The target was the HMA domain-containing protein from Mycoplasmatota, and the binder was a nanobody. Structures and changes in binding alike were computed with a prediction model; nothing was measured in the lab.

Target sequence: MDMEKHMSIKGITCAGCLNRIDQGLKALGVFKFDYDFVNHDALIFYDDEDTSIDEIIKTINDMGYEANSI

Starting nanobody: QVQLVESGGGLVQPGGSLRLSCAASGSGLSLRNVGWYRQAPGEQRESVASMSRKGITYYADSVKGRFTISRDNAKNTVALQMNSLKPEDTAVYYCHARIRVNGRLGDYWGQGTQVTVSS

Co-folded model of the target and the binder:
């Protein structure tokens, strides 16, 4: 089932940081990642048969950022 | 038992091309995300290219415009077309796939194929 999840991500300071996150999420099979620099939150689009929100959060946190579901 | 087998590596001159192939063996496989990684001597393994089940691709900045990932779901194969090769592309290349079989999702890796770019 295709999922759309809203989360906050702290610690993103540059476009290179977004690219690192985007590449890490695409390796899990996430098919869209939209980050909002104004509100420091993101929309993440994935299939729950390919990955999970917990796996996505862990991946972002392992990169040194702080992700929380909203 | 699921296995991934790479082929197509070798020695090539700078500016040359290679096509890597990866075949997943087994029945009842559902390949989800697929990708290619590489590791040069003394370096950490890095992601080179990936493709989601829906066909969304990622490429490392160092290979954009030169490498193309593709897949054939009917044959359970993944390929990496590598053009305009540089000495910096020298590495062991690994196929990776997330595969669902018997209702379980797992990560699978090939044993690697050497690519050497040298004059």
């Amino acid at each position: 089932m295709d999922m759309e999840k809203h989360m906050s991500i702290k610690g993103i300071t540059c476009a290179g940081c977004l690219n690192r996150i985007d590449q890490g999420l695409k390796a899990l099979g996430v098919f869209k990642f939209d980050y909002d620099f104004v509100n420091h939150d993101a929309l993440i689009f994935y299939d729950d048969e390919d990955t999970s929100i917990d796996e996505i959060i862990k991946t972002i946190n392992d990169m040194g950022y702080e992700a929380n579901s909203i | 038992q699921v296995q991934l087998v790479e082929s197509g590596g070798g020695l090539v001159q700078p500016g040359g091309s290679l096509r890597l192939s990866c075949a997943a063996s087994g029945s009842g496989l559902s390949l989800r995300n697929v990708g290619w990684y590489r590791q040069a001597p003394g370096e950490q393994r890095e992601s080179v290219a990936s493709m989601s089940r829906k066909g969304i691709t990622y490429y490392a900045d160092s290979v954009k415009g030169r490498f193309t990932i593709s897949r054939d779901n009917a044959k359970n194969t993944v390929a990496l077309q590598m053009n305009s090769l540089k000495p910096e592309d020298t590495a062991v290349y690994y196929c990776h796939a997330r595969i669902r079989v018997n209702g379980r999702l797992g990560d699978y890796w090939g044993q690697g194929t050497q690519v050497t770019v040298s004059s």

Residues are numbered sequentially along each chain. Each step altered the best design so far, called the parent, and a change was carried forward only if it was predicted to improve on that parent.

The modelled site combined an acidic patch with a smaller, less charged area. Target residues D47, E49, D50 and E55 supplied most of the negative charge, with D2 nearby. Around them lay Q23, K26, A27 and G29, and the exposed aromatic ring of F31. The starting nanobody met the acids with R32 in CDR1, R53 and K54 in CDR2, and R98 and R100 in CDR3. N33 in CDR1 reached A27 and G29, while I56 and Y58 in CDR2 covered F31 and the Q23/K26 area. L105 in CDR3 lay against D50.

## Step 1: S to T at position 30

S30 sits in CDR1 and had no steady contact with the target in the parent. The change to T added one methyl group and kept the hydroxyl.

It was predicted to weaken binding, and the model no longer gave a trustworthy placement for the nanobody. With no contact at this position before the change, the interface does not explain the result. S30 stayed.

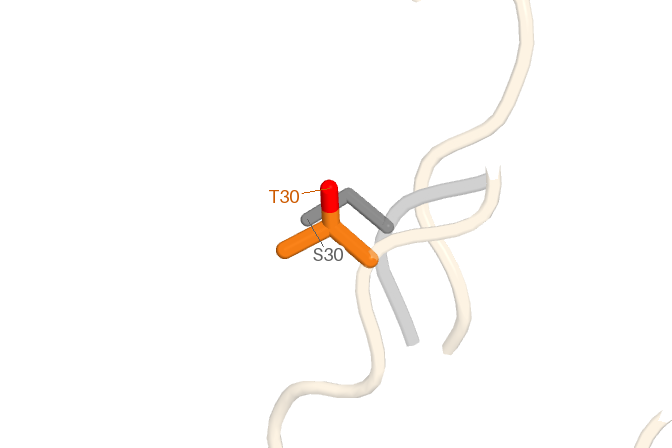
The S to T change at binder position 30, with the old side chain in gray and the new one in orange; no target residue, which would be blue, lies close enough to be drawn. Dashes in these pictures mark polar contacts in a single prediction; the text follows the consensus of the predictions, so the two can differ.

## Step 2: R to F at position 32

R32, also in CDR1, formed salt bridges with target residues E49 and D50 and lay against D50. The change to F replaced a positive charge with an uncharged aromatic ring.

Predicted affinity fell, and the pose was too uncertain for any new contacts to be read from it. A likely reason is that F cannot answer the negative charge of E49 and D50. The parent kept R32.

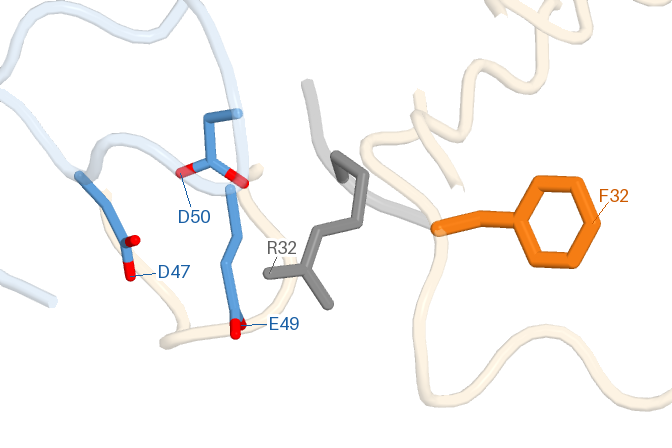
The R to F change at binder position 32, near target residues D47, E49 and D50.

## Step 3: Y to R at position 58

Y58 in CDR2 made a hydrogen bond to target Q23 and packed against Q23 and K26. The change to R put a positive charge in place of the tyrosine ring.

This was predicted to be damaging, again without a reliable pose. The new charge may have been unwelcome so close to the positively charged K26 of the target. Y58 was retained.

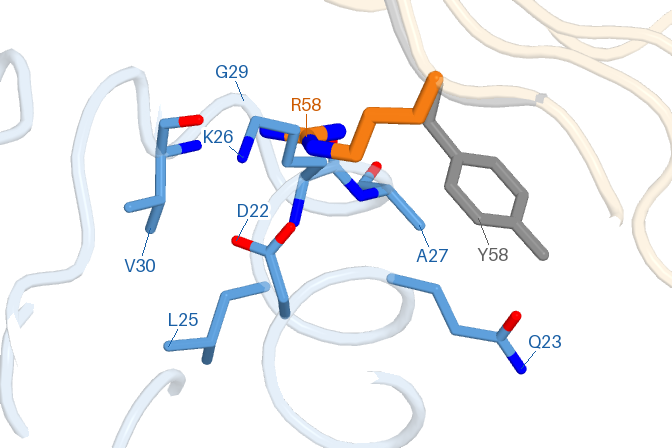
The Y to R change at binder position 58, with the variant laid onto the earlier design's pose, near target residues D22, Q23, L25, K26, A27, G29 and V30.

## Step 4: S to G at position 52

S52 in CDR2 made only a glancing contact with target G29. The change to G removed its small side chain altogether.

The change was predicted to be tolerated, with no clear gain or loss. G52 had no steady contact with the target, which suggests that little had depended on the serine. As there was no improvement, the parent was unchanged.

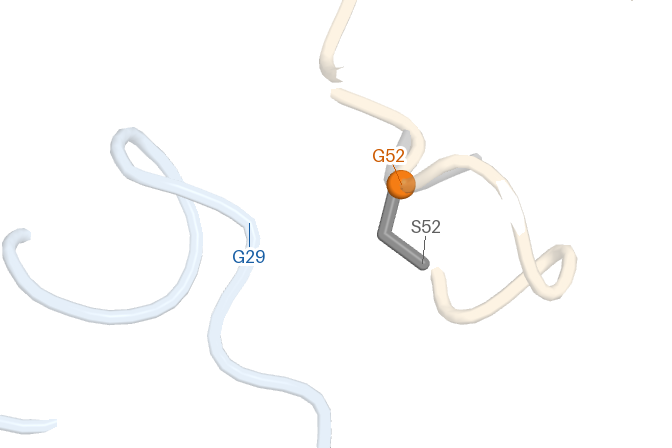
The S to G change at binder position 52, near target residue G29.

## Step 5: R to K at position 53

R53 in CDR2 formed salt bridges with target residues D47 and D50. The change to K kept the positive charge on a different side chain.

Predicted affinity stayed about level, even though K53 held no steady contact with the target. The lost salt bridges alone would have suggested a penalty, so the contacts do not fully explain this result. Retaining a positive charge near the acids may have helped. R53 remained in the parent.

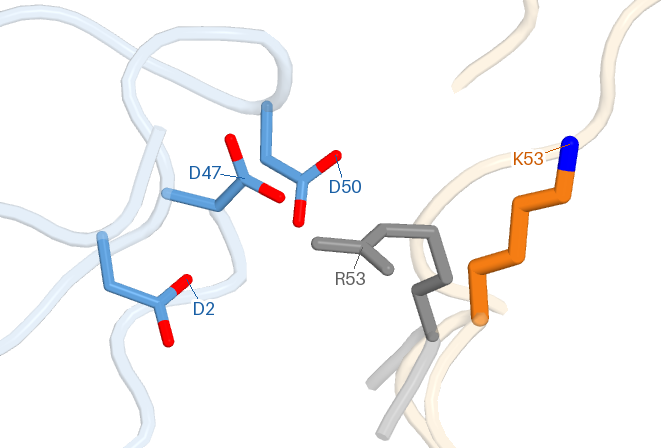
The R to K change at binder position 53, near target residues D2, D47 and D50.

## Step 6: I to L at position 56

I56 in CDR2 packed against the aromatic ring of target F31. The change to L swapped one nonpolar side chain for another of the same size.

Little difference was predicted. L56 still packed against F31, and elsewhere the side chain of R98 gained a hydrogen bond to the backbone of target L28. The similar size and greasiness of the two residues probably account for the near-equal result. The parent kept I56.

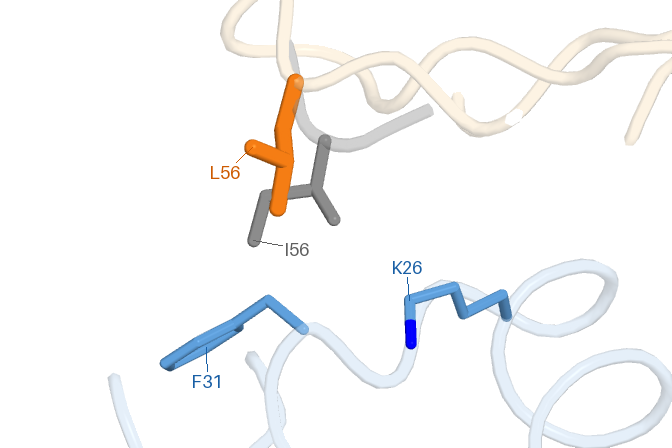
The I to L change at binder position 56, near target residues K26 and F31.

## Step 7: R to K at position 32

The parent still had R32, with its salt bridges to target E49 and D50 and its packing on D50. The change to K preserved the positive charge that F had removed in step 2.

The change was predicted to be tolerated, leaving binding much as it was. K32 made only slight contact with E49 and D50, so the close contacts had loosened, but its charge may still have suited these acids. R32 was kept because nothing had improved.

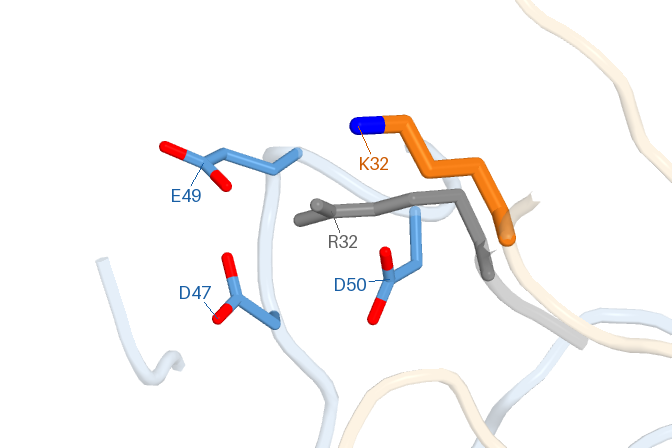
The R to K change at binder position 32 in the original CDR1 setting, near target residues D47, E49 and D50.

## Step 8: N to L at position 33 and Y to H at position 58

Two changes were made together. N33 in CDR1 used its side chain to hydrogen bond to the backbone of target A27, and it packed on G29. Y58 in CDR2 bonded to Q23 and packed on Q23 and K26. The first change replaced a polar side chain with a nonpolar one; the second replaced one aromatic ring with a smaller one.

Together they were predicted to strengthen binding, and the pair became the new parent. The nanobody shifted on the target. L33 now packed on L28 and D50, and its backbone hydrogen bonded to D50. H58 kept the bond to Q23 and the packing on Q23 and K26, and added contact with A27. S50 gained a hydrogen bond to the backbone of A27. R32 and R53 gave up their salt bridges with D50, while R32 packed on E49 and R53 on D47. The nonpolar match between L33 and L28 may have contributed, but the separate effects of the two changes cannot be told apart.

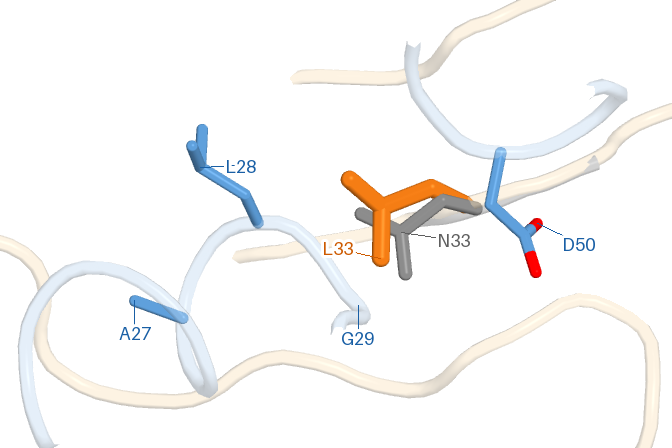
The N to L change at binder position 33, with the old binder laid onto the new pose, near target residues A27, L28, G29 and D50.

## Step 9: R to K at position 32

In the shifted pose, R32 packed on target E49 and formed a salt bridge with it. The change to K was the same one tried in step 7, now with L33 and H58 alongside.

This time predicted affinity rose, and K32 was carried forward. K32 made the same kinds of contact with E49 as R32 had, so the contacts do not show where the gain came from. The positive charge that suits E49 was kept, and the different result from step 7 shows that the surroundings matter.

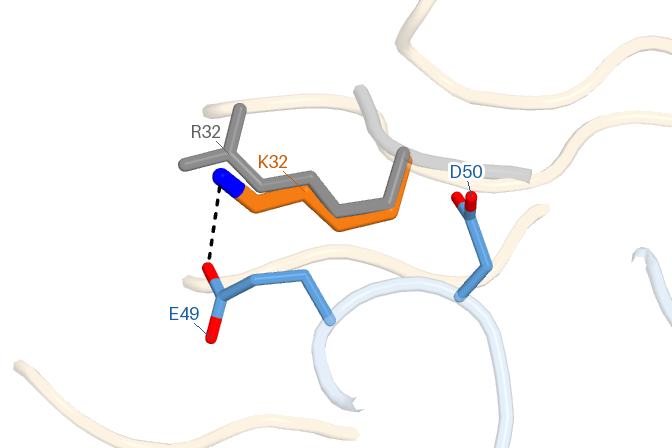
The R to K change at binder position 32 beside L33 and H58, near target residues E49 and D50.

## Step 10: H to L at position 58

H58 hydrogen bonded to target Q23 and packed on Q23, K26 and A27. The change to L left a nonpolar side chain with no hydrogen-bonding group.

A large loss of binding was predicted, and the model could no longer place the nanobody reliably. The lost ability to bond to Q23 is a likely cause. H58 stayed in the parent.

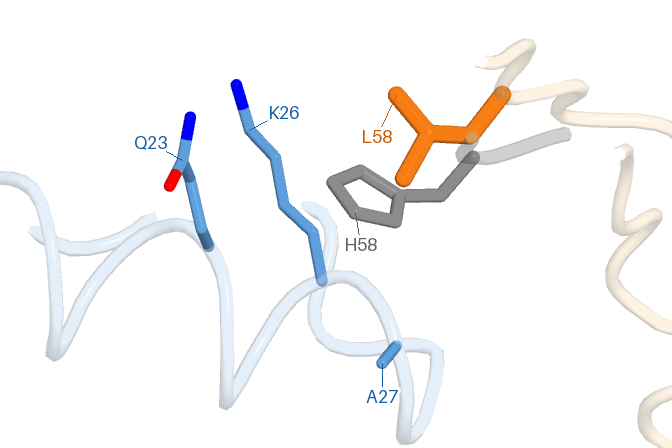
The H to L change at binder position 58, near target residues Q23, K26 and A27.

## Step 11: R to L at position 98 and R to S at position 100

Both changes fell in CDR3. R98 packed on target D50 and formed a salt bridge with E55; R100 formed one with E49. L and S both lack a positive charge.

The pair was predicted to be severely damaging, with no dependable pose. Removing two positive charges from an acidic area is the probable reason, though the share due to each change is unknown. Both arginines were retained.

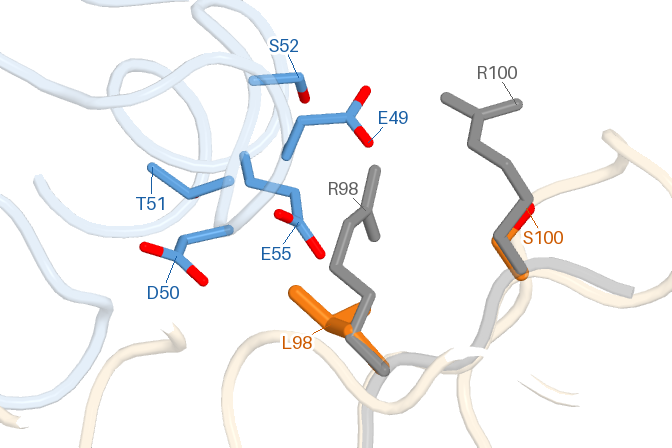
The R to L change at binder position 98 and the R to S change at position 100, with the variant laid onto the earlier design's pose, near target residues E49, D50, T51, S52 and E55.

## Step 12: L to A at position 33 and H to Y at position 58

L33 packed on target L28 and D50 and made a backbone hydrogen bond to D50. H58 bonded to Q23 and packed on Q23, K26 and A27. The first change shortened the nonpolar side chain; the second restored the original tyrosine.

Predicted affinity fell, and the pose shifted again. A33 only grazed A27, L28 and G29, whereas Y58 still bonded to Q23 and packed on Q23 and K26. R53 regained a salt bridge with D50, K54 formed one with D47, and I56 packed on F31. Against these gains, K32 lost its packing on E49, R53 its packing on D47, and S50 its hydrogen bond to the backbone of A27. The smaller A33 may have filled the space less well, but the two effects were not separated. The parent kept L33 and H58.

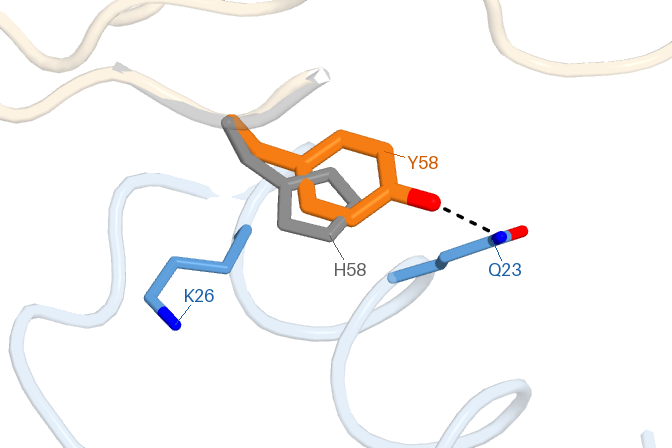
The H to Y change at binder position 58, with the old binder laid onto the new pose, near target residues Q23 and K26.

## Step 13: I to R at position 56

In this parent, I56 made only slight contact with target F31. The change to R brought a longer, positively charged side chain to the same place.

It was predicted to be advantageous and was carried forward. R56 packed on F31, probably helped by its greater reach; a positively charged group can also sit favorably against an aromatic ring.

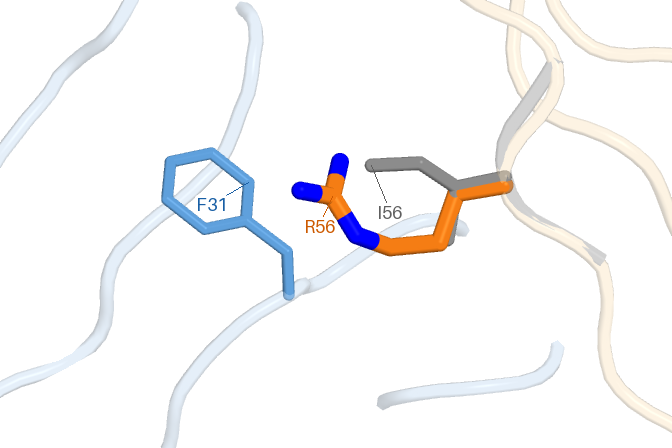
The I to R change at binder position 56, near target residue F31.

## Step 14: R to T at position 53

R53 now packed on target D47, E49 and D50, held a salt bridge with D47, and made a backbone hydrogen bond to D50. The change to T substituted a short, uncharged side chain.

Predicted affinity fell sharply. T53 kept the backbone bond to D50 and added a side-chain hydrogen bond to it, but evidently this was not enough. The missing positive charge is the likely reason, since K at this position had been tolerated in the earlier setting. R53 stayed.

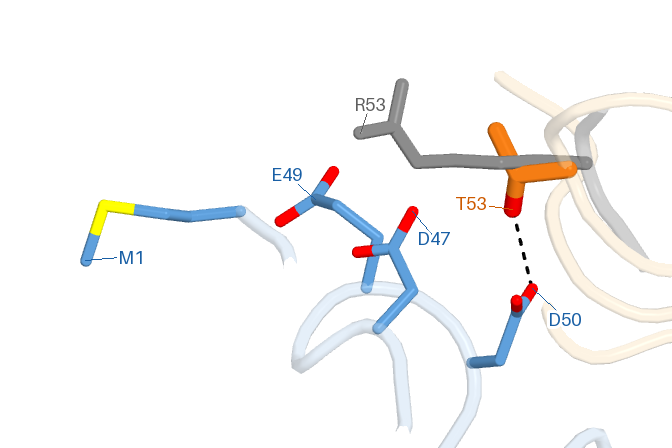
The R to T change at binder position 53, near target residues M1, D47, E49 and D50.

## Step 15: S to R at position 52

S52 made only slight contact with target D50. The change to R introduced a much larger, charged side chain.

The change was predicted to weaken binding. R52 did pack on G29 and F31, but S50 lost its packing on A27 and R56 lost its packing on F31. The bulky newcomer may have displaced contacts that were already useful. The parent kept S52.

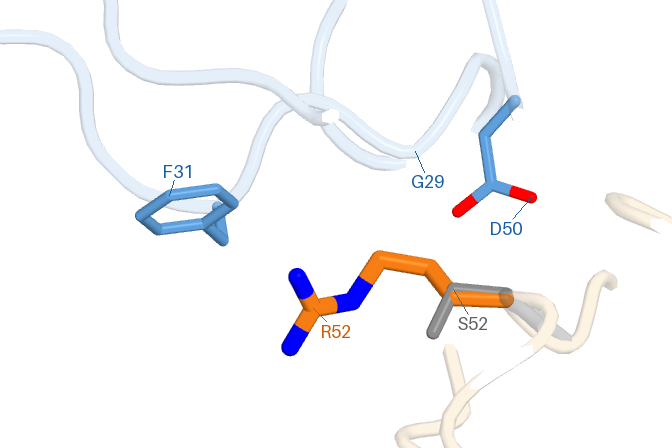
The S to R change at binder position 52, near target residues G29, F31 and D50.

## Step 16: R to V at position 56

R56 packed on target F31. The change to V gave a short, nonpolar side chain.

Predicted affinity fell, and V56 held no steady contact with the target. V was probably too short to cover F31 in this pose. R56 was retained.

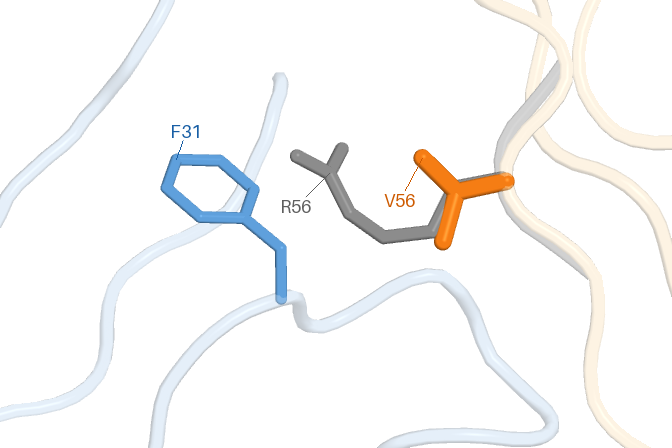
The R to V change at binder position 56, near target residue F31.

## Step 17: R to I at position 98 and L to Y at position 105

R98 packed on target D50, formed a salt bridge with E55, and used its side chain to hydrogen bond to the backbone of E49. L105, also in CDR3, packed on E49. The changes replaced the arginine with a nonpolar residue and the leucine with a larger aromatic one.

Together they were predicted to be highly damaging, and no trustworthy pose remained. Loss of the charge facing E55 is a plausible contributor, but the effect of Y105 is not known separately. Neither change was kept.

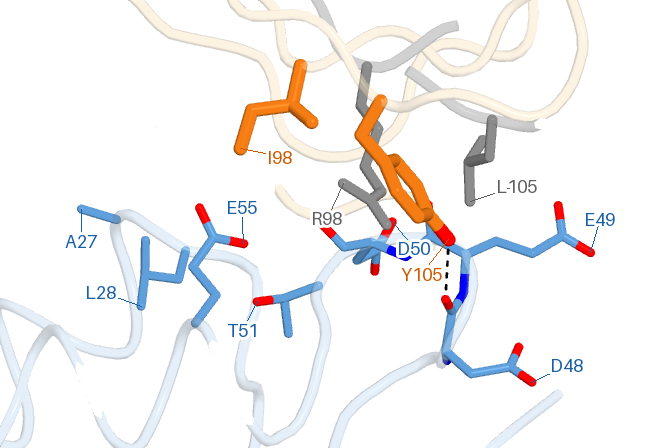
The R to I change at binder position 98 and the L to Y change at position 105, near target residues A27, L28, D48, E49, D50, T51 and E55.

## Step 18: Y to Q at position 59 and R to K at position 100

Y59 in CDR2 made slight contact with target Q23, and R100 formed a salt bridge with E49. The changes replaced an aromatic residue with a polar one and one positive side chain with another.

The pair was predicted to be tolerated, with binding about level. Q59 still only brushed Q23, K100 kept the salt bridge with E49, and R53 gained one with E49. The preserved charge at position 100 fits this result. Without an improvement, the parent remained as it was.

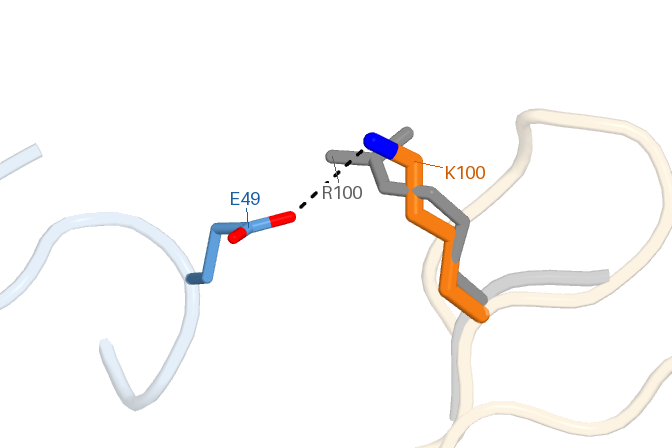
The R to K change at binder position 100, near target residue E49.

## The best design

The best design was the parent set at step 13. It differed from the start by K32, L33, R56 and H58, and its predicted affinity was far higher.

Final nanobody: QVQLVESGGGLVQPGGSLRLSCAASGSGLSLKLVGWYRQAPGEQRESVASMSRKGRTHYADSVKGRFTISRDNAKNTVALQMNSLKPEDTAVYYCHARIRVNGRLGDYWGQGTQVTVSS

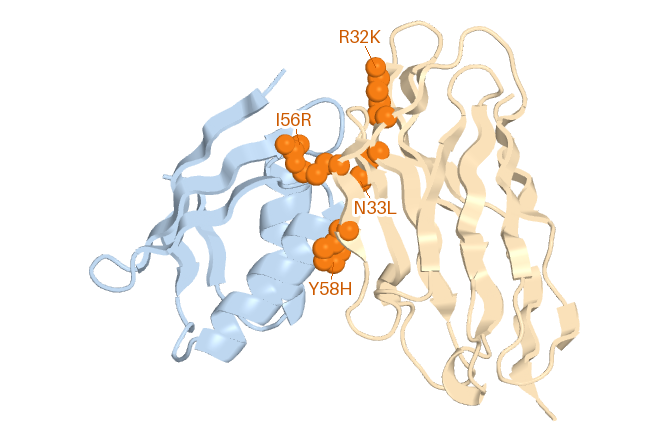
The whole final complex, with the target in pale blue, the binder in pale orange, and the side chains that differ from the start shown as orange spheres.

## What this target wants from a binder

The predictions favor positive charge facing the target's acidic patch. At position 32, K or R suited E49, while F did not; K was better only once L33 and H58 were present. At position 53, R is the safest choice: K was tolerated in the original pose, but T was strongly unfavorable later. Positions 98 and 100 also appear to need positive charge, although the damaging changes there were always made in pairs. K at 100 was tolerated alongside Q59. K54, next to D2, was never tested.

The less charged area asks for a closer fit. Position 58 favors an aromatic side chain that can hydrogen bond to Q23, either H or Y; R and L were both unfavorable. L33 suits L28 and D50 in the best design, but its benefit was never isolated. At position 56, R covered F31 best in the shifted pose, where V fell short; I and L were about equal in the original one.

Small residues serve well at position 52, where G was tolerated and R was not. S50 touches A27 and is best left undisturbed. T at position 30 was unfavorable for reasons the contacts do not reveal. The predictions therefore advise against removing positive charge near E49, D50 and E55, adding it beside K26, or crowding the CDR2 contacts with A27 and F31. Binder D107 lies close to the like-charged E55, a possible weak point that was not tested.